# Interface mutations in an antibody Fv against human Protein yippee-like 1

Target, human Protein yippee-like 1: MVKMTKSKTFQAYLPNCHRTYSCIHCRAHLANHDELISKSFQGSQGRAYLFNSVVNVGCGPAEERVLLTGLHAVADIYCENCKTTLGWKYEHAFESSQKYKEGKFIIELAHMIKDNGWE

Starting Fv: VH: QVQLVQSGAEVKKPGASVKVSCKASGYTFTEYILNWVRQATGQGLEWMGWILPKSGKTGYAQKFQGRVTMTRNTSISTAYMELSSLRSEDTAVYYCARGLGGYKVPGMQYWGQGTTVTVSS VL: QSVLTQPPSVSAAPGQKVTISCSGSSSIDEDLSYSWYQQLPGTAPKLLIYDNNKRASGIPDRFSGSKSGTSATLGITGLQTGDEADYYCGTALQGPNVIVVFGGGTKLTVL

Backbone model:
């Protein structure tokens, strides 16, 4: 049987059996709860979660920012579907103890909703 | 030997501006955050903002947003703080203070000698 | 609105121990790092403690720092008359930019 392509509203979908975070504005899937690294982050609008990977997310240009833990290169991230701001991606950490964040994504709770699989 | 040497005392009238300089030596100027802190006579420490000399990026206390400008000239390892629209309550000693390594803002390890700014009509 | 609250003054005799408190407001993050500064009369502040409990270079071990929740404590043992000074706590907060806040200061009198 040839691979079937479903009609898409978003570029990517997460499996329905996983606990899923979605964009609060457009319900595009953003992250699987199993990819959550830490809940102990803060953004400009309150608490934020650090994810190992995300879907349906675009990145702006990287720029250097002074954070509580020192200098990082970060890129703002946005929902690819509706263009709402979500958080940021860590591109580079200048302090060696912070390198575990490189390539990881922060999404602020104010921009996401628990969607599928939470029972 | 780390030193921060500030410009001399200033006397200003209300509505004027003041620009205080802070010349750094004994370390790599671009590798450390530099803070500005003021203290009115008999009062506590009041943080004004920081500058990252590497890029010129700043973060200001909300109270001073719109009146303060922090700059630097990396070729002479010198930072500047300019405060405009001066009032009598801006009379204080103004300090520059270097953060700890790692581009961290808090933990102000080295302080300049202070610059007295007096605002009187 | 005060983010960090210190007692206005404390006193103790030479040789005694004193503690100075720094109470964070209930909205402050429990994971913050606190610093302590000594300011002798007519001088710039001097860093004593950073990262809650680490002594700055050249600071004797009779100065100590600790943190519990949103509150920090500076401890000074073996008080000397030269310890008579103003003491400030400080921390940094994350917003769109990192900002610094200081406590109001505590005057230590050695009697």
């Amino acid at each position: 049987m040839v691979k079937m392509t479903k009609s898409k509203t978003f570029q990517a979908y997460l499996p329905n059996c996983h606990r899923t975070y979605s964009c609060i504005h457009c319900r595009a899937h953003l992250a699987n709860h199993d990819e959550l690294i830490s809940k102990s982050f803060q953004g400009s609008q309150g608490r934020a979660y650090l994810f190992n990977s995300v879907v349906n997310v675009g990145c702006g240009p990287a720029e250097e920012r002074v954070l509580l833990t020192g200098l990082h290169a970060v890129a703002d991230i946005y929902c690819e579907n509706c263009k709402t701001t979500l958080g940021w991606k860590y591109e580079h950490a200048f302090e060696s103890s912070q390198k575990y964040k490189e390539g990881k994504f922060i999404i602020e709770l104010a921009h996401m909703i628990k969607d599928n699989g939470w029972e | 030997q780390v030193q921060l040497v500030q410009s001399g005392a200033e006397v200003k009238k209300p509505g004027a501006s003041v620009k205080v300089s802070c010349k750094a030596s004994g370390y790599t100027f671009t590798e450390y955050i530099l803070n500005w802190v003021r203290q009115a006579t008999g009062q506590g420490l009041e943080w004004m903002g920081w500058i990252l000399p590497k890029s010129g990026k700043t973060g200001y206390a909300q109270k001073f947003q719109g009146r303060v400008t922090m700059t630097r000239n990396t070729s002479i390892s010198t930072a500047y703080m300019e405060l405009s629209s001066l009032r009598s309550e801006d009379t204080a000693v103004y300090y520059c203070a270097r953060g700890l390594g790692g581009y961290k803002v808090p933990g102000m390890q080295y302080w300049g000698q202070g610059t007295t700014v007096t605002v009187s009509s | 609105q005060s983010v960090l609250t210190q007692p206005p003054s404390v006193s103790a005799a030479p040789g005694q121990k004193v503690t100075i408190s720094c109470s964070g407001s209930s909205s402050i993050d429990e994971d913050l790092s606190y610093s302590w500064y000594q300011q002798l009369p007519g001088t710039a502040p001097k860093l004593l403690i950073y990262d809650n409990n680490k002594r700055a270079s050249g600071i004797p071990d009779r100065f100590s720092g600790s943190k519990s929740g949103t509150s920090a404590t500076l401890g000074i043992t073996g008080l000397q008359t030269g310890d008579e000074a103003d003491y400030y706590c400080g921390t940094a907060l994350q917003g769109p930019n990192v900002i610094v806040v200081f406590g109001g200061g505590t005057k230590l009198t050695v009697l």

The site on the target combines strand residues, including E64, V66 and L71, with loops around Q42, L68 and F94. At the start, heavy I33 and W50 rest on V66, heavy L52 and Y103 meet L71, and light Q94 and V98 cover L68.

Binder residues are labelled heavy or light and numbered sequentially along each chain; unlabelled residues belong to the target. All structures and outcomes here are computed, not measured.

## Step 1: heavy K104R and light L93Y

The predicted effect of this pair on binding is strongly positive. Heavy 104, in CDR-H3, only grazes L68, T69 and G70 as either residue. Light 93, in CDR-L3, still brushes L68 and now also Q42.

Elsewhere, heavy Y103 leaves F94, while light D29 and Q94 settle against Q42, the latter adding a backbone hydrogen bond. The benefit may therefore be indirect, and neither mutation can take sole credit. This variant becomes the template, the best design so far, on which further mutations are made.

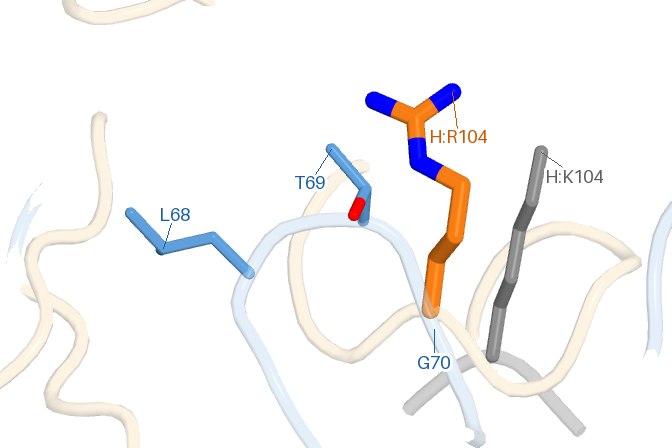
Heavy K104R beside L68, T69 and G70, with the old side chain gray, the new one orange and target residues blue. Only one of the repeated predictions is pictured each time, with dashes for its possible hydrogen bonds; the description keeps to bonds found in a majority of the models.

## Step 2: heavy Y103M

With heavy Y103M on the binder, predicted binding is down against the template. This CDR-H3 tyrosine lies against G70 and L71, whereas methionine keeps only L71. Heavy G102 gains hydrogen bonds to L71 and E95, but heavy L52 loses V66 and light D29 loses Q42. A flat ring probably covers this surface better than a flexible chain. The tyrosine stays.

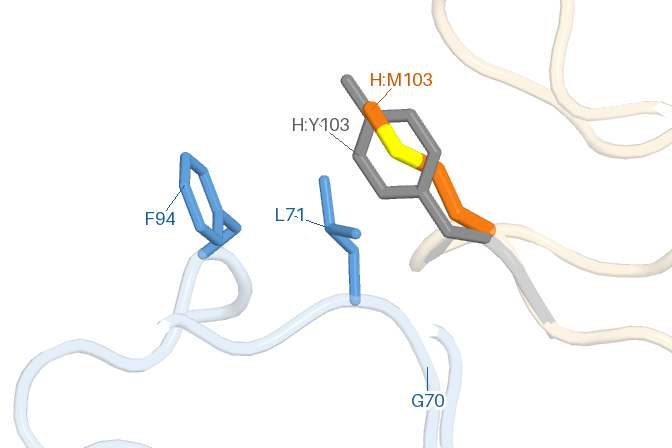
Heavy Y103M with G70, L71 and F94.

## Step 3: heavy G102K and light S33Y

The short version for this pair: better binding is expected. In CDR-H3, lysine reaches E95, which glycine only skims, bringing a positive charge near an acid. In CDR-L1, tyrosine meets L68 where serine has no lasting contact, and light Q94 shifts its packing from L68 to W88. Either larger side chain could be responsible, and both enter the template.

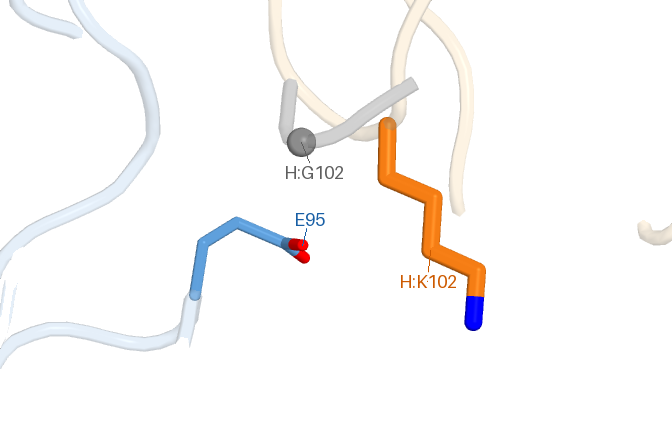
Heavy G102K next to E95.

## Step 4: heavy K54Y

Next to the template, the heavy K54Y variant is predicted to bind about equally well. In CDR-H2, the lysine's salt bridge to E64 gives way to a hydrogen bond and packing against E64, L71 and F94. Heavy R104 and light Q94 also gain contact with L68. These additions may just offset the lost charge pair. The template keeps lysine.

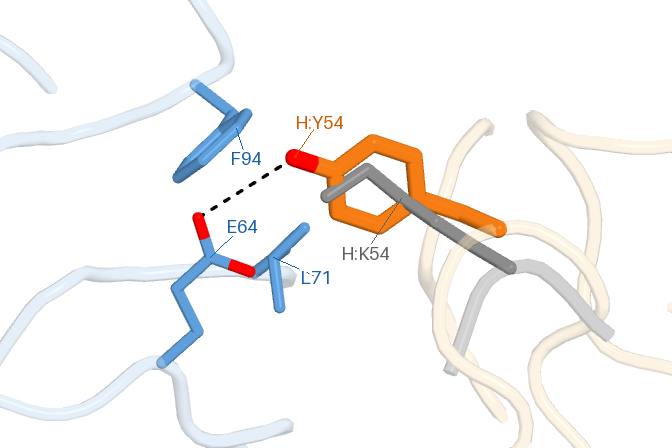
Heavy K54Y among E64, L71 and F94.

## Step 5: heavy S55N and light D31L

The modelled effect of these mutations on binding is positive. In CDR-H2, asparagine hydrogen-bonds to E64, where the shorter serine has no stable partner. In CDR-L1, leucine keeps the aspartate's contact with S40 and adds R47, perhaps using the arginine's aliphatic stem. Light I28, Q94 and P96 also gain packing on Q42, L68 and S44, respectively. Both mutations are carried forward, their separate shares unknown.

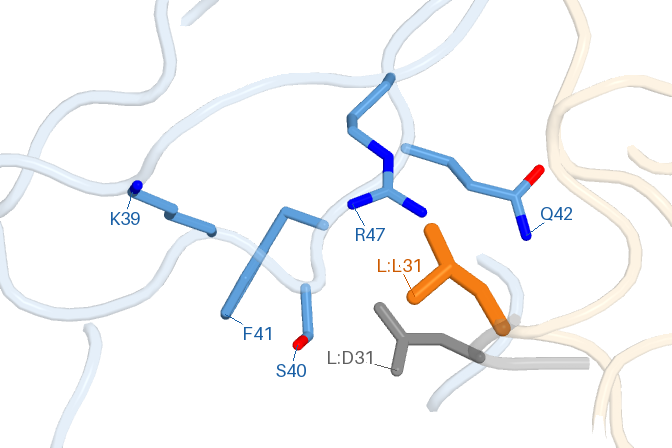
Light D31L with K39, S40, F41, Q42 and R47.

## Step 6: light I28Q and light V98I

With this pair on the binder, computed binding is down from the template. In CDR-L1, glutamine hydrogen-bonds to Q42 but gives up the isoleucine's packing against G46 and R47. In CDR-L3, light I98 adds V66 to the valine's L67 and L68. The light E30 salt bridge to R47 disappears, as do the light Q94 backbone bond to Q42 and its contact with G43. The losses plausibly outweigh the gains, and neither mutation is kept.

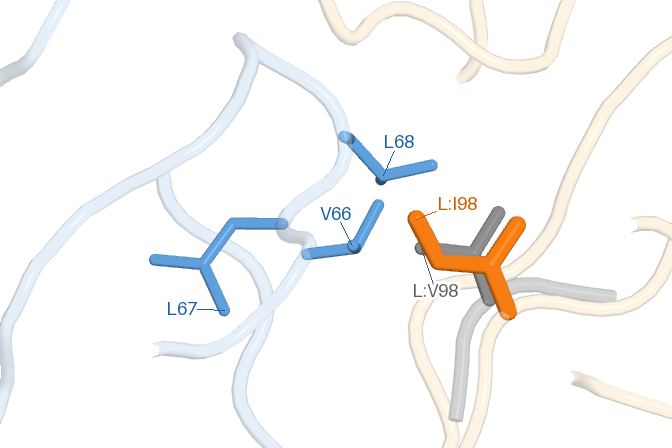
Light V98I against V66, L67 and L68.

## Step 7: light E30D and light Y93L

The short version here: essentially no change in predicted binding. Aspartate preserves the CDR-L1 salt bridge to R47, and light D29 joins in. Light 93, back to leucine, no longer brushes Q42, which also loses light I28 packing and the light Q94 backbone bond. Gains at R47 may cancel losses at Q42. The template is unchanged.

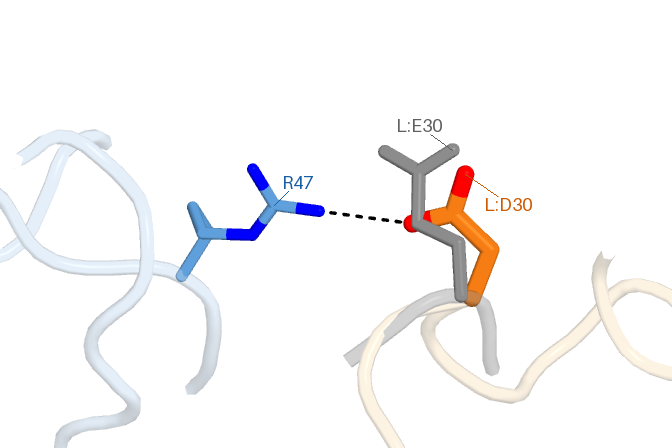
Light E30D facing R47.

## Step 8: light G95I and light P96Y

Next to the template, this CDR-L3 variant is predicted to bind far worse. Isoleucine gains packing and a backbone hydrogen bond at S44, which glycine only grazes, but tyrosine loses the proline's S44 contact and finds no replacement. Despite gains around V66 and L68, light I28 loses Q42 and light L31 loses S40 and R47. Glycine and proline may set a loop shape that lets CDR-L1 seat properly. Both stay.

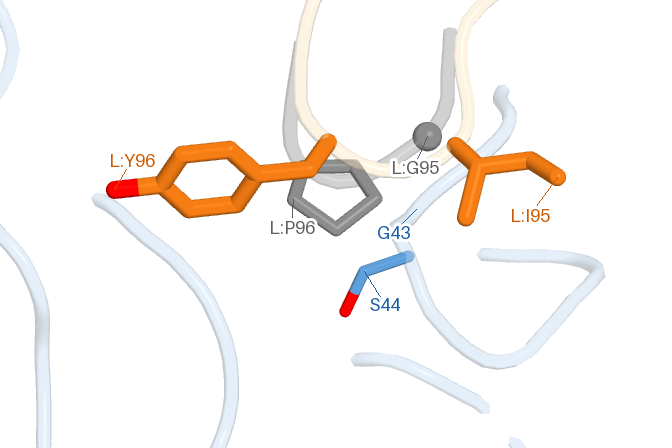
Light G95I and P96Y near G43 and S44.

## Step 9: light E30D

The predicted effect of light E30D alone on binding is slightly positive. The shorter acid retains the R47 salt bridge, and light P96 loses S44, so the contacts do not explain the gain. Comparison with step 7 suggests a small advantage for tyrosine over leucine at light 93. The aspartate joins the template.

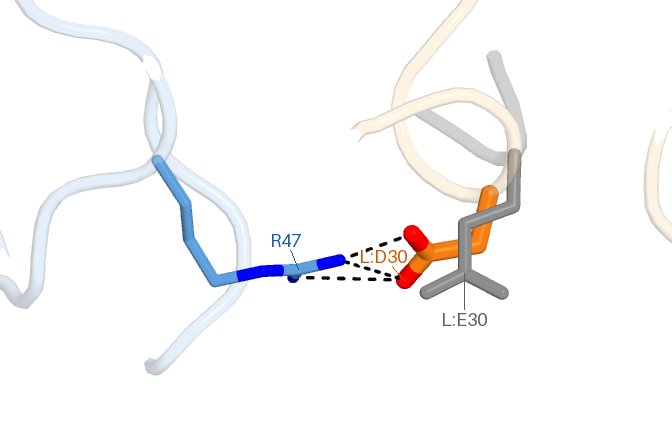
Light E30D beside R47.

## Step 10: light I28T and light L31W

With these CDR-L1 mutations on the binder, modelled binding falls below the template. Threonine holds R47 but drops the isoleucine's Q42 and G46. Tryptophan holds S40 and R47 but drops the leucine's Q42, and the light D30 salt bridge breaks. This patch seems to suit medium aliphatic side chains, though either mutation could be at fault. Neither is retained.

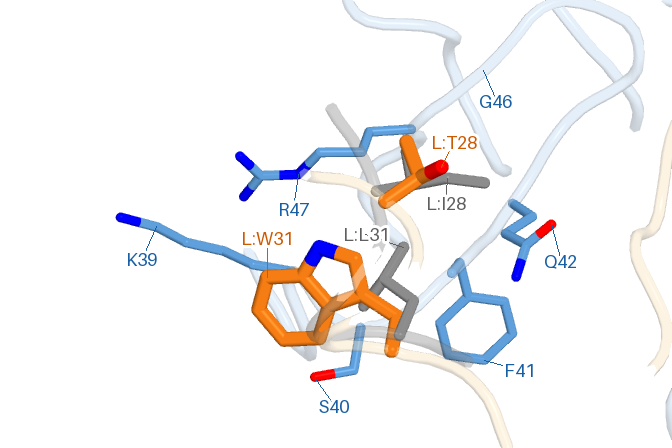
Light L31W and I28T with K39, S40, F41, Q42, G46 and R47.

## Step 11: heavy Y103R and light S27Q

The short version for this pair: worse binding is expected. Arginine abandons the tyrosine's G70, L71, F94 and E95 for packing on T69 and a hydrogen bond to S97. Heavy K102 gains a salt bridge to E95, but heavy I33 loses V66 and heavy K54 loses E64 and L71. Light 27, in CDR-L1, only skims R47 either way, so the missing ring is the likelier cause, consistent with step 2. The template stands.

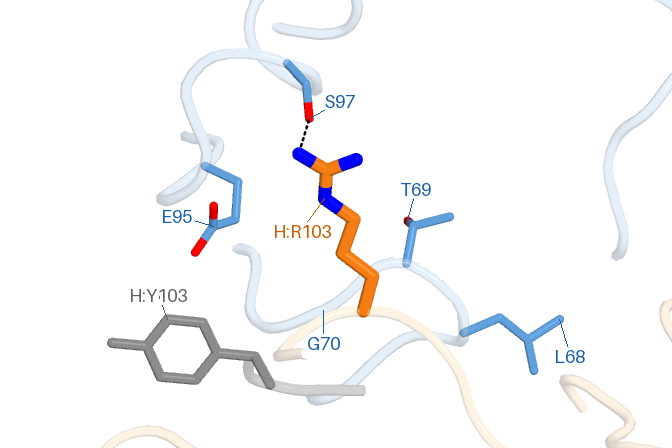
Heavy Y103R with L68, T69, G70, E95 and S97, the old binder overlaid on the new pose.

## Step 12: light Q94M

Next to the template, the light Q94M variant is computed to bind worse. Methionine preserves the backbone bond to Q42 and most of this CDR-L3 residue's packing. It loses W88, however, and lacks the amide that hydrogen-bonds to the L68 backbone. Light I28 also slips off Q42 and R47. That polar anchor appears to matter beyond bulk, and glutamine stays.

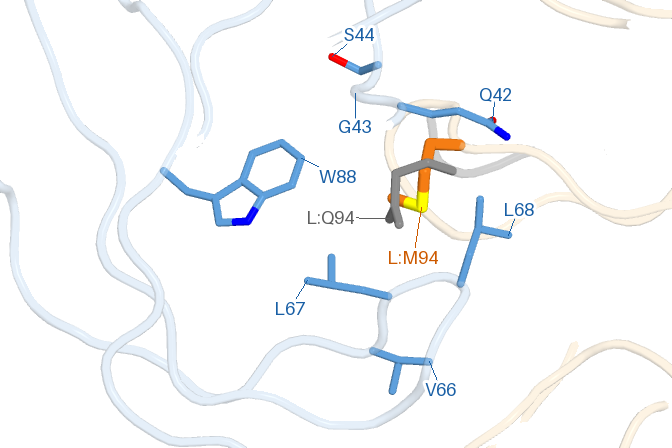
Light Q94M among Q42, G43, S44, V66, L67, L68 and W88.

## Step 13: heavy K102T

The predicted effect of heavy K102T on binding is roughly neutral. Threonine hydrogen-bonds to E95 where lysine leans on it, while heavy Y103 loses E95 and light I28 loses G46. A positive charge seems dispensable at this CDR-H3 position. The template keeps lysine.

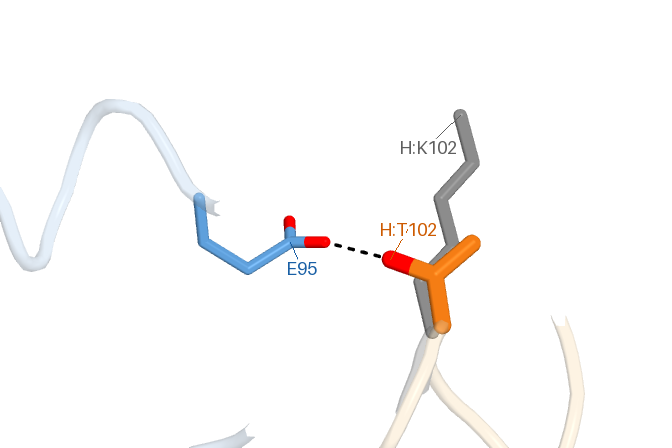
Heavy K102T next to E95.

## Step 14: heavy R104G and light Q94P

With this pair on the binder, predicted binding is far below the template. Heavy R104 by now rests on T69 and hydrogen-bonds to the L68 backbone; glycine does neither. Proline at light 94 still meets Q42, G43 and L68, but loses the glutamine's hydrogen bonds and its packing against L67 and W88. Releasing the L68 backbone from both chains probably contributes, although altered loop shapes could too. Neither mutation is kept.

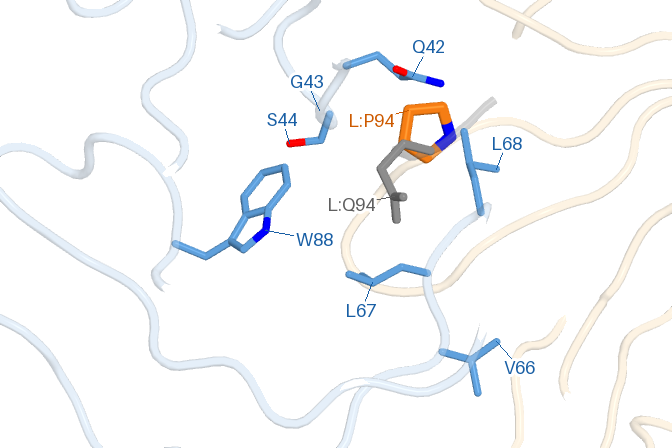
Light Q94P among Q42, G43, S44, V66, L67, L68 and W88.

## The highest-ranked design

The step 9 template ranks first: VH: QVQLVQSGAEVKKPGASVKVSCKASGYTFTEYILNWVRQATGQGLEWMGWILPKNGKTGYAQKFQGRVTMTRNTSISTAYMELSSLRSEDTAVYYCARGLGKYRVPGMQYWGQGTTVTVSS VL: QSVLTQPPSVSAAPGQKVTISCSGSSSIDDLLYYSWYQQLPGTAPKLLIYDNNKRASGIPDRFSGSKSGTSATLGITGLQTGDEADYYCGTAYQGPNVIVVFGGGTKLTVL

It carries heavy S55N, G102K and K104R with light E30D, D31L, S33Y and L93Y. Its predicted binding is far better than the start's, and its interface is modelled with confidence.

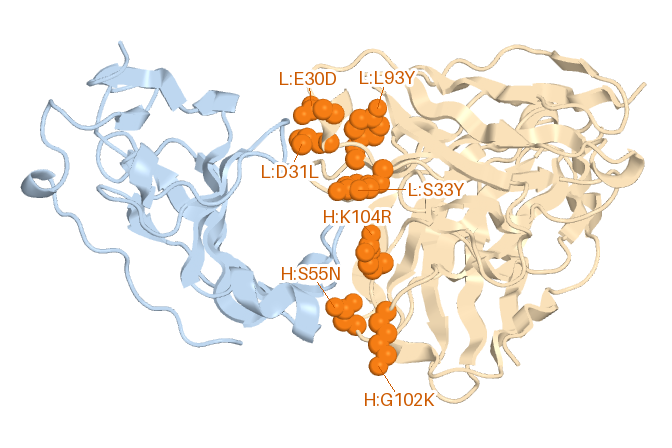
The final complex, with the target pale blue, the binder pale orange and side chains that differ from the start as orange spheres.

## What this target wants

The predictions favor hydrophobic cover over V66, L67, L68 and L71, supplied by heavy I33, W50 and L52, light V98 and an aromatic ring at heavy 103. They also favor hydrogen-bond donors to the L68 backbone, here light Q94 and heavy R104. Along the S40 to R47 loop, the preferred arrangement is medium aliphatic side chains at light 28 and 31 with an acid at light 30, aspartate by a small margin.

The acidic target residues appear more tolerant. E64 accepts lysine or tyrosine at heavy 54 and pairs with asparagine at heavy 55, while E95 accepts lysine or threonine at heavy 102.

The predictions argue against removing the heavy Y103 ring or the light Q94 amide, replacing light G95 and P96 together, or adding local contacts at the cost of the CDR-L1 hold on Q42 and R47.